Engineer: The target is the MD-2-related lipid-recognition domain-containing protein from Bombyx.

Target sequence: MYRLLCALYFVSTASFALEVIPERPEIIYTNENYVKNVKASVRRPSRNSKYVLNIDLVTLQQWNKNVTFHFNIYENLHNEYKISFVNIPDMNFCEVIKFQLFQKTLENTMVKCPLPAGHIHVPNLTLAIPDFPYTWPFEKCKARLTVKAPKGIIMVIGDLYHSLKQTTKKKP

Starting binder: QKLELILTDIDGRKYTAEIKKDEDGKLTFRLFDENGNKFSEEEFEEILERNGDKFRIAIKIMAELFFGN

Here is the predicted structure of the unmutated complex.
Amino acid sequence: MYRLLCALYFVSTASFALEVIPERPEIIYTNENYVKNVKASVRRPSRNSKYVLNIDLVTLQQWNKNVTFHFNIYENLHNEYKISFVNIPDMNFCEVIKFQLFQKTLENTMVKCPLPAGHIHVPNLTLAIPDFPYTWPFEKCKARLTVKAPKGIIMVIGDLYHSLKQTTKKKP
Amino acid sequence: QKLELILTDIDGRKYTAEIKKDEDGKLTFRLFDENGNKFSEEEFEEILERNGDKFRIAIKIMAELFFGN
Repeated sequence: MYRLLCALYFVSTASFALEVIPERPEIIYTNENYVKNVKASVRRPSRNSKYVLNIDLVTLQQWNKNVTFHFNIYENLHNEYKISFVNIPDMNFCEVIKFQLFQKTLENTMVKCPLPAGHIHVPNLTLAIPDFPYTWPFEKCKARLTVKAPKGIIMVIGDLYHSLKQTTKKKP
Repeated sequence: QKLELILTDIDGRKYTAEIKKDEDGKLTFRLFDENGNKFSEEEFEEILERNGDKFRIAIKIMAELFFGN
């Protein structure tokens, strides 16, 4: 444990940064018995800011622990998106919103568990990996999110096309 | 809070990597086999090296993305 952690930190002295650059959201499927007006967009608020993701939808039922999120990562290999070697098992909505990835964005919203039916707006979600010390080739990826109601009923499938860009830190 | 990753090697073997944040905000990393048995730290490192560091990089990316800033 401690030695593995120390080895990771030694590599971190390299001046690299890895940025997840969202490019295009795509709504693949919606179930109108559960959600309406599902929209996602990627924008850059200013020339010098990071790209951010905005999500809007109307939910028709309460979301709680019985709503699950499934994330699949696809890698673009030979002009084809293939399932990645990494899979994240299903997580319920209440666990997902507790991750740091979402908390800063959600703290100014009414998104909580349980979440009453109504309009959900997730503004300006940032996907950043600061101080990433490993060399990674520039690649195109796609993240697929499947949101399920009880009994495995699919409510939404959405894709986020993105790229991984690695830069070296410039000297001050 | 805990994040699990299912990692599949080229031979189709599956591993579960656990990334867990303790009360002090420190991340811990454990690796389990298909039966839920924990690998020792030495075994964990050997598995990472054997897989060309792909697992190590994936674990680090997911840790930074989900638990970072």

Analyst: All structures and outcomes here are model predictions, not experimental results.

Engineer: Should I expect F55Y, I57V and F66L to boost binding?

Analyst: No, expect a large decline. In the binder's second helix, Y55 loses its hold on target F85. L66 keeps target F99 but gives up I88, L101 and the backbone hydrogen bonds to Q100 and L101, while V57 trades target Y134 for P137. Thinner hydrophobic packing is a plausible cause.

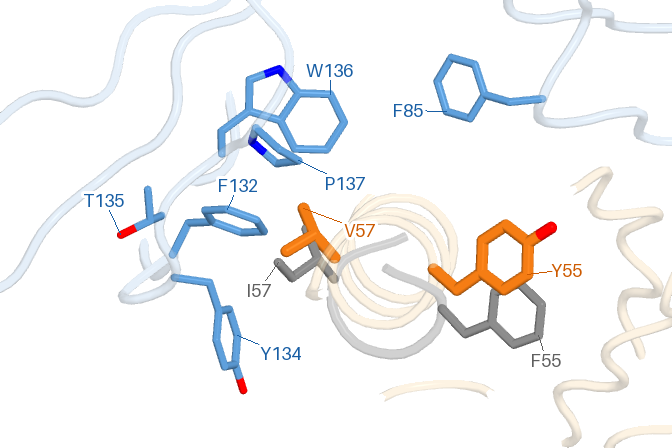
I57V and F55Y near target F85, F132, Y134 and W136, with old side chains gray, new ones orange and target residues blue. Each close-up shows one of several predicted models, with close polar atoms joined by dashes; only those that persist from model to model count as bonds in the text.

Engineer: Could L5S and E64Y weaken the interaction?

Analyst: Yes, they likely weaken it. L5, in the binder's first strand, rests against target V86 and I88, which the small, polar serine only grazes. Y64 keeps target I129 and adds P130, apparently too little to compensate.

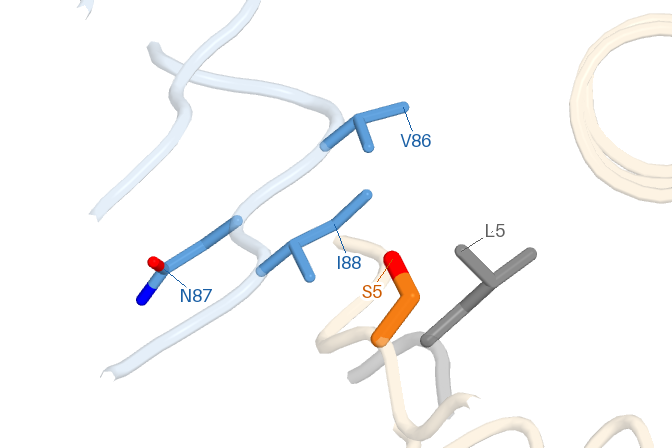
L5S beside target V86, N87 and I88.

Engineer: Is the version with A58Q, I61T and L65T better than the best design so far?

Analyst: No, it's predicted to be far poorer, with no reliable placement on the target. The original helix residues meet hydrophobic target side chains: A58 touches F85, I61 touches L18, I129 and F132, and L65 touches L101 and L127. Making all three polar probably spoils that face.

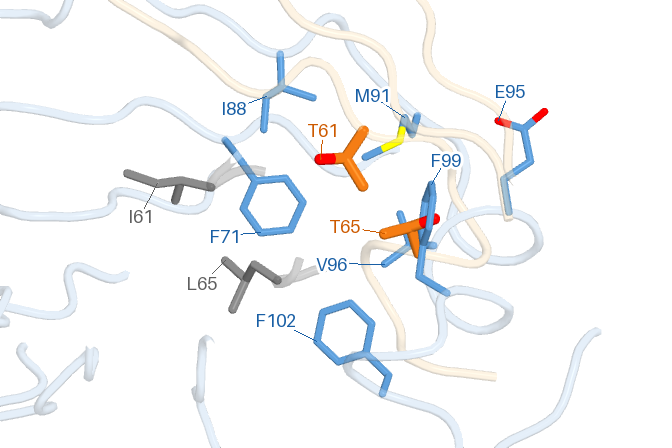
I61T and L65T laid onto the earlier design's pose, with target residues including I88, F99 and F102.

Engineer: Is this binder improved by E4K, K38E and I61F?

Analyst: It appears so in the prediction, and all three carry forward. F61 keeps isoleucine's partners and also reaches target V20, W136 and L164, suggesting that the ring fills a hydrophobic pocket more completely. Position 4 still touches target P89, and loop position 38 stays off the interface. F61 is the likeliest contributor, though it isn't tested alone.

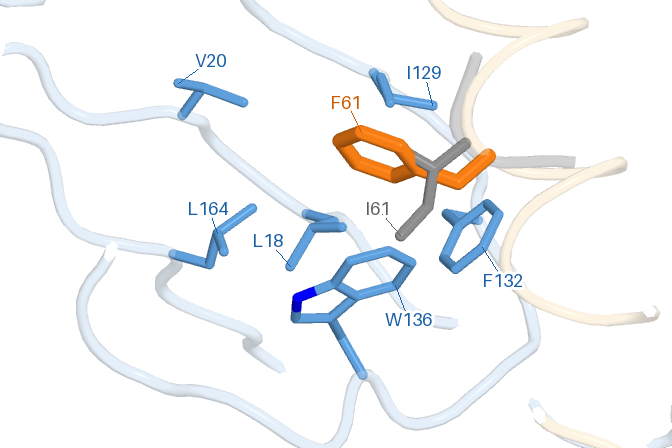
I61F among target L18, V20, I129, F132, W136 and L164.

Engineer: Do I6N and K60G push affinity up or down?

Analyst: Down, by prediction. N6 keeps the strand's backbone hydrogen bond to target N87 and adds another bond to that residue. But K60 lies against target Y9, F132 and Y134, whereas glycine only brushes F132 and may also loosen the helix.

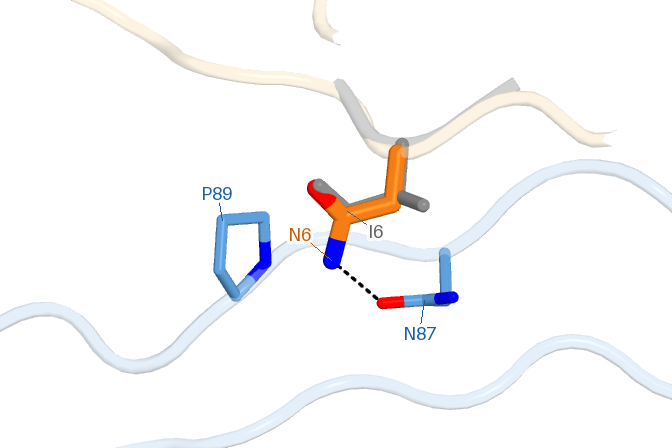
I6N beside target N87 and P89.

Engineer: After K4R, K26R and K54P, does the binder bind more or less avidly?

Analyst: Much less avidly, the model suggests. The contacts hardly explain it: position 4 still meets target P89, position 54 still meets F85, and position 26 had little contact to lose. Proline may disturb the binder's second helix, where A58 loses target W136.

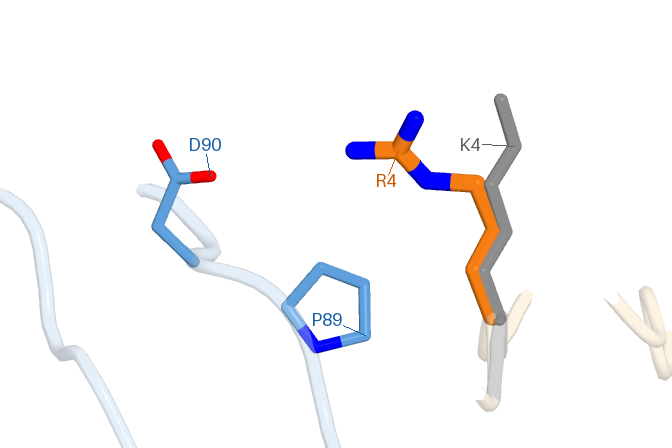
K4R near target P89 and D90.

Engineer: Should I expect I57L, A58F and E64N to boost binding?

Analyst: No, expect a decline. F58 adds target F138, but L57 exchanges target F132 and W136 for P137, and N64 lacks glutamate's hydrogen bond to target Y9. The bulky ring may crowd its neighbour at 57.

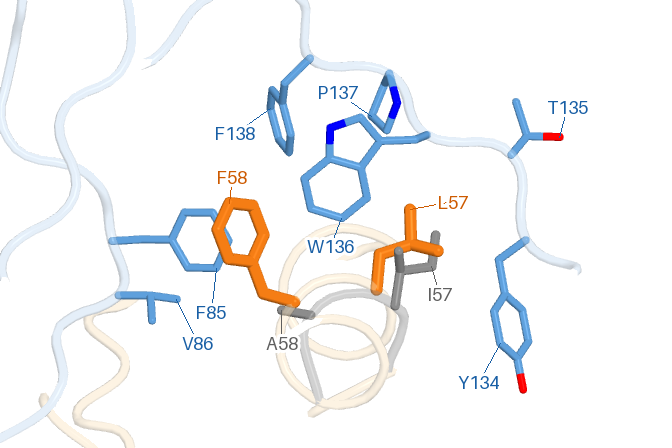
I57L and A58F near target F85, V86, Y134, W136, P137 and F138.

Engineer: Could Q1Y, T8Y and F29Y weaken the interaction?

Analyst: Yes, they likely weaken it greatly. At the binder's tip, Y1 loses target K98 and the hydrogen bond to E95's backbone. Y8 loses the backbone bond to target F85, which may loosen the strand pairing. Y29, in the third strand, keeps target L5 and adds L8.

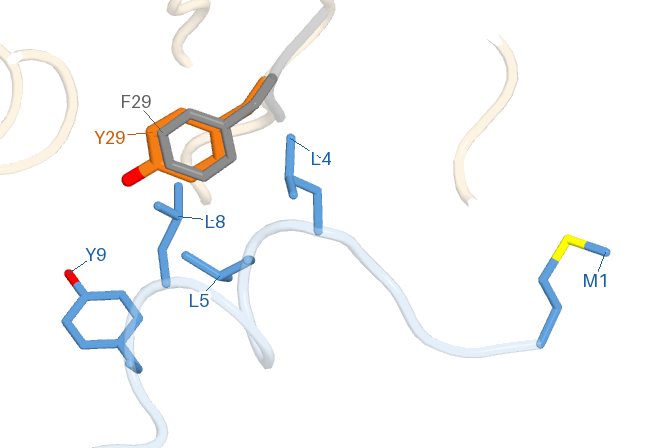
F29Y near target L4, L5, L8 and Y9.

Engineer: Is the version with I57L and F61Y better than the best design so far?

Analyst: No, it's predicted to be poorer. L57 keeps isoleucine's partners this time and adds target P137, while Y61 loses target L164. A hydroxyl may sit badly in that hydrophobic pocket, although leucine could share the blame.

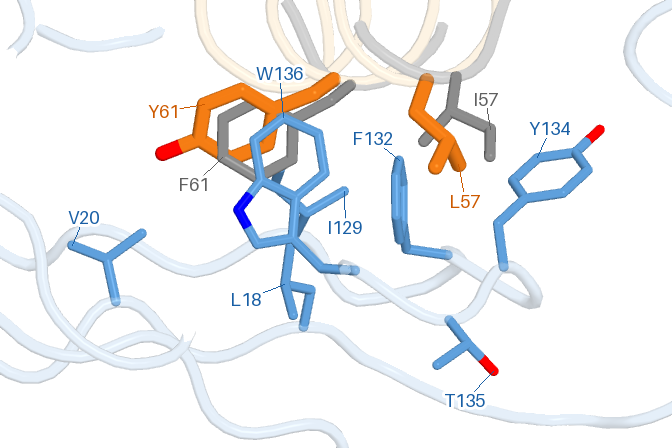
F61Y and I57L among target L18, V20, I129, F132, Y134 and W136.

Engineer: Is this binder improved by L7Q, R56I and F66N?

Analyst: It appears not; predicted binding worsens sharply, and no convincing complex emerges. Beforehand, L7 contacts target V86, R56 contacts target L8, and F66 covers target I88, F99 and L101. Polar amides at 7 and 66 probably remove hydrophobic support from both strand and helix.

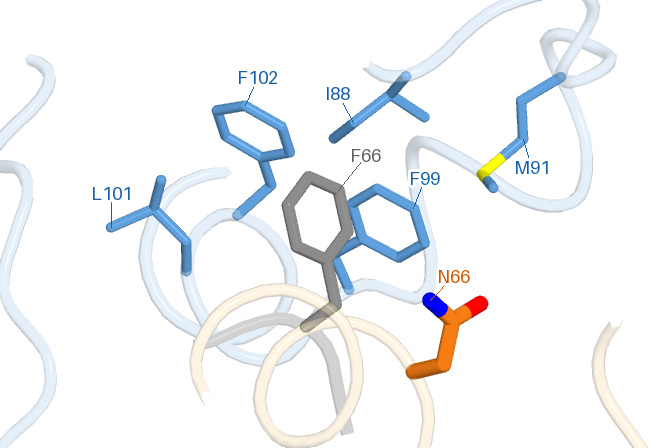
F66N with target I88, M91, F99, L101 and F102.

Engineer: Do M62F and E64K push affinity up or down?

Analyst: Up, by prediction, and both are kept. Methionine touches target V86, while F62 also reaches I73 and I88. K64 gives up the bond to target Y9 but keeps I129, adds F132 and hydrogen-bonds to D131's backbone. Fuller hydrophobic packing, the new bond or both could be responsible.

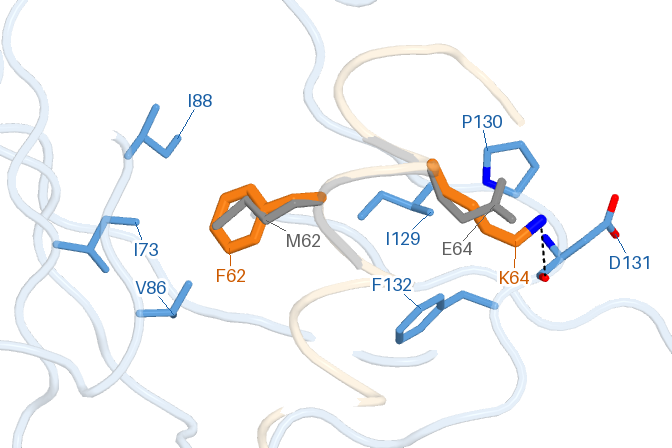
E64K and M62F near target I73, V86, I88, I129, D131 and F132.

Engineer: After T8Q and I57F, does the binder bind more or less avidly?

Analyst: Less avidly, the model suggests. Q8 preserves the backbone bond to target F85, and F57 adds target T135. However, binder K64 loses its bond to target D131, and binder F66 loses its packing against L101. The larger ring may nudge the helix out of place.

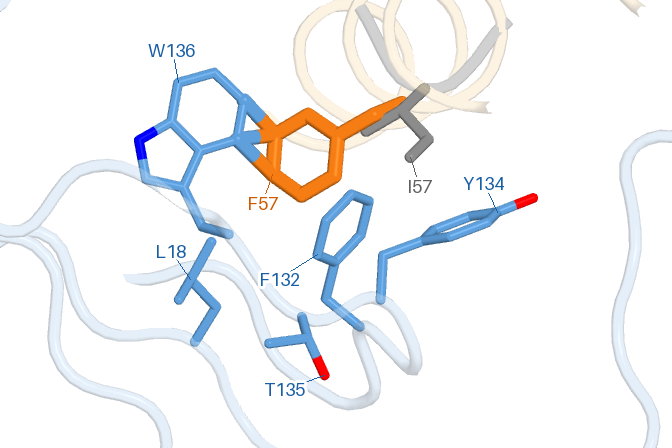
I57F near target F132, Y134, T135 and W136.

Engineer: Should I expect Q1M and L5I to boost binding?

Analyst: No, expect a decline. Methionine still touches target K98 and F99 but lacks glutamine's hydrogen bond to E95's backbone, which may be the cost. Position 5 meets target V86 either way.

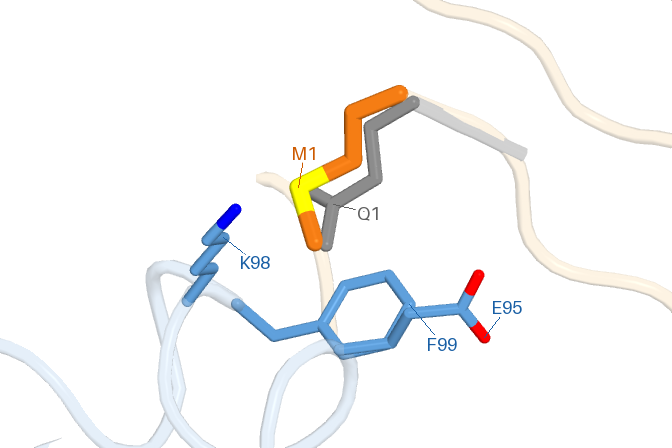
Q1M beside target E95, K98 and F99.

Engineer: Could L3W and F55W weaken the interaction?

Analyst: Unlikely; they should strengthen it, and both carry forward. W3 keeps leucine's partners, target M91 and F99, and its broad ring also covers E95 and K98. W55 stays on target F85. The pose shifts, with binder L65 gaining target F99 and a backbone bond to Q100, while binder Q1 leaves K98 and F99 and binder F62 leaves I73. The gain may reflect this resettling as much as either ring.

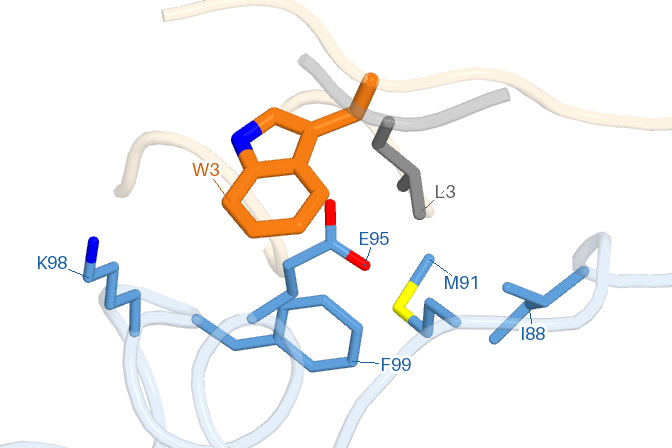
L3W among target I88, M91, E95, K98 and F99.

Engineer: Is the version with K4R and F62H better than the best design so far?

Analyst: No, it's predicted to be far poorer. H62 keeps target I88 but loses V86, R4 only skims target P89, and the binder shifts. Histidine is probably too polar here, though K4R features in both this decline and an earlier large one.

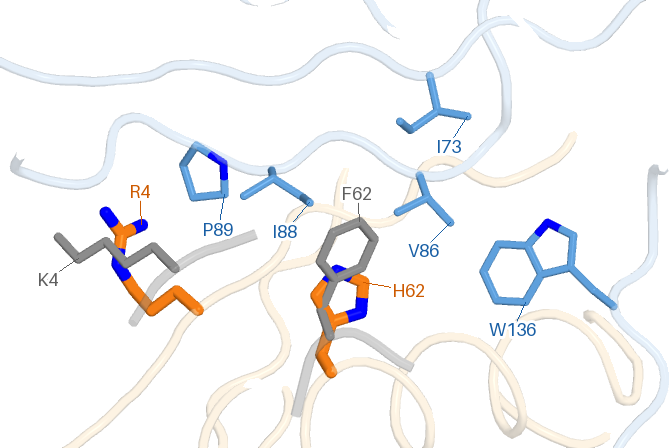
F62H and K4R near target I73, V86, I88 and P89.

Engineer: Is this binder improved by I6L and N69I?

Analyst: It appears not; predicted binding stays about the same, so neither is kept. L6 preserves the backbone bond to target N87 and the contact with P89. Position 69, at the binder's tail, makes no lasting contact either way.

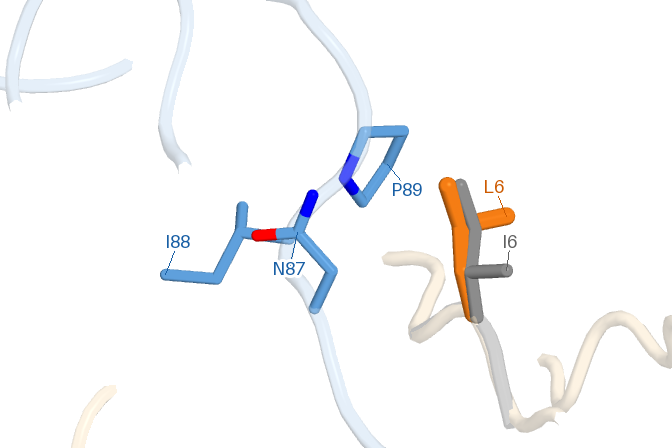
I6L beside target N87, I88 and P89.

Engineer: Do L7K and L65M push affinity up or down?

Analyst: Far down, by prediction. K7 leaves target F85 and V86 for N87 and P89, suggesting that the strand slips when given a charge there. M65 loses target F102, L127 and the backbone bond to L101. In the shifted pose, binder K2 and K4 form salt bridges with target E95, but binder W3 loses M91, E95 and K98.

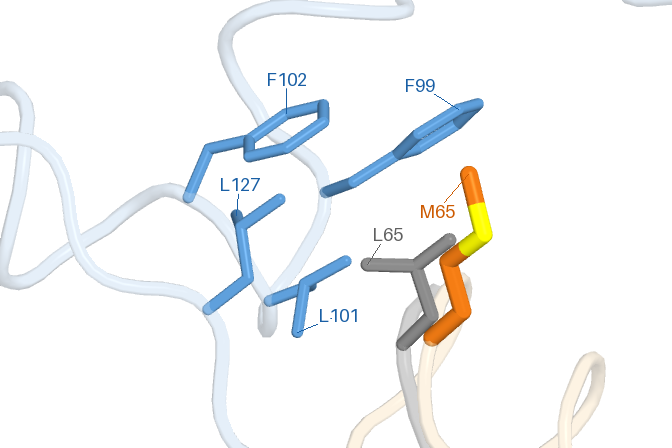
L65M near target F99, L101, F102 and L127.

Engineer: Which design is best overall?

Analyst: The one combining L3W, E4K, K38E, F55W, I61F, M62F and E64K. It is predicted to bind far better than the starting binder, with a confidently modelled interface.

Final binder: QKWKLILTDIDGRKYTAEIKKDEDGKLTFRLFDENGNEFSEEEFEEILERNGDKWRIAIKFFAKLFFGN

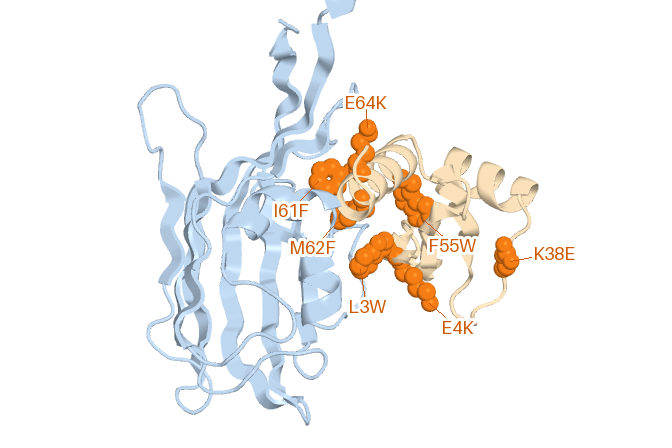
The final complex, with the target pale blue, the binder pale orange and side chains that differ from the start as orange spheres.

Engineer: What does this target want from a binder?

Analyst: The predictions favor a paired strand beside a hydrophobic helix face, though grouped substitutions leave individual preferences as inferences. On the strand, binder positions 6 and 8 make backbone bonds to target N87 and F85, with isoleucine or leucine tolerated at 6. Leucines at 5 and 7 cover target V86, and tryptophan at 3 spans target M91, E95, K98 and F99.

On the helix, they favor phenylalanine at 61 for the pocket around target L18, V20 and W136, and at 62 for target V86 and I88. Binder L65 and F66 hold the target's F99 region. Around target F85 and the loop from F132 to W136, the favored binder residues are W55, I57, a small A58, and long lysines at 60 and 64.

The predictions argue against polar or charged side chains at binder positions 5, 7, 61, 62, 65 and 66, proline or glycine in that helix, and extra bulk at 57 or 58. Added contacts seem to help only when the existing packing and strand pairing largely survive.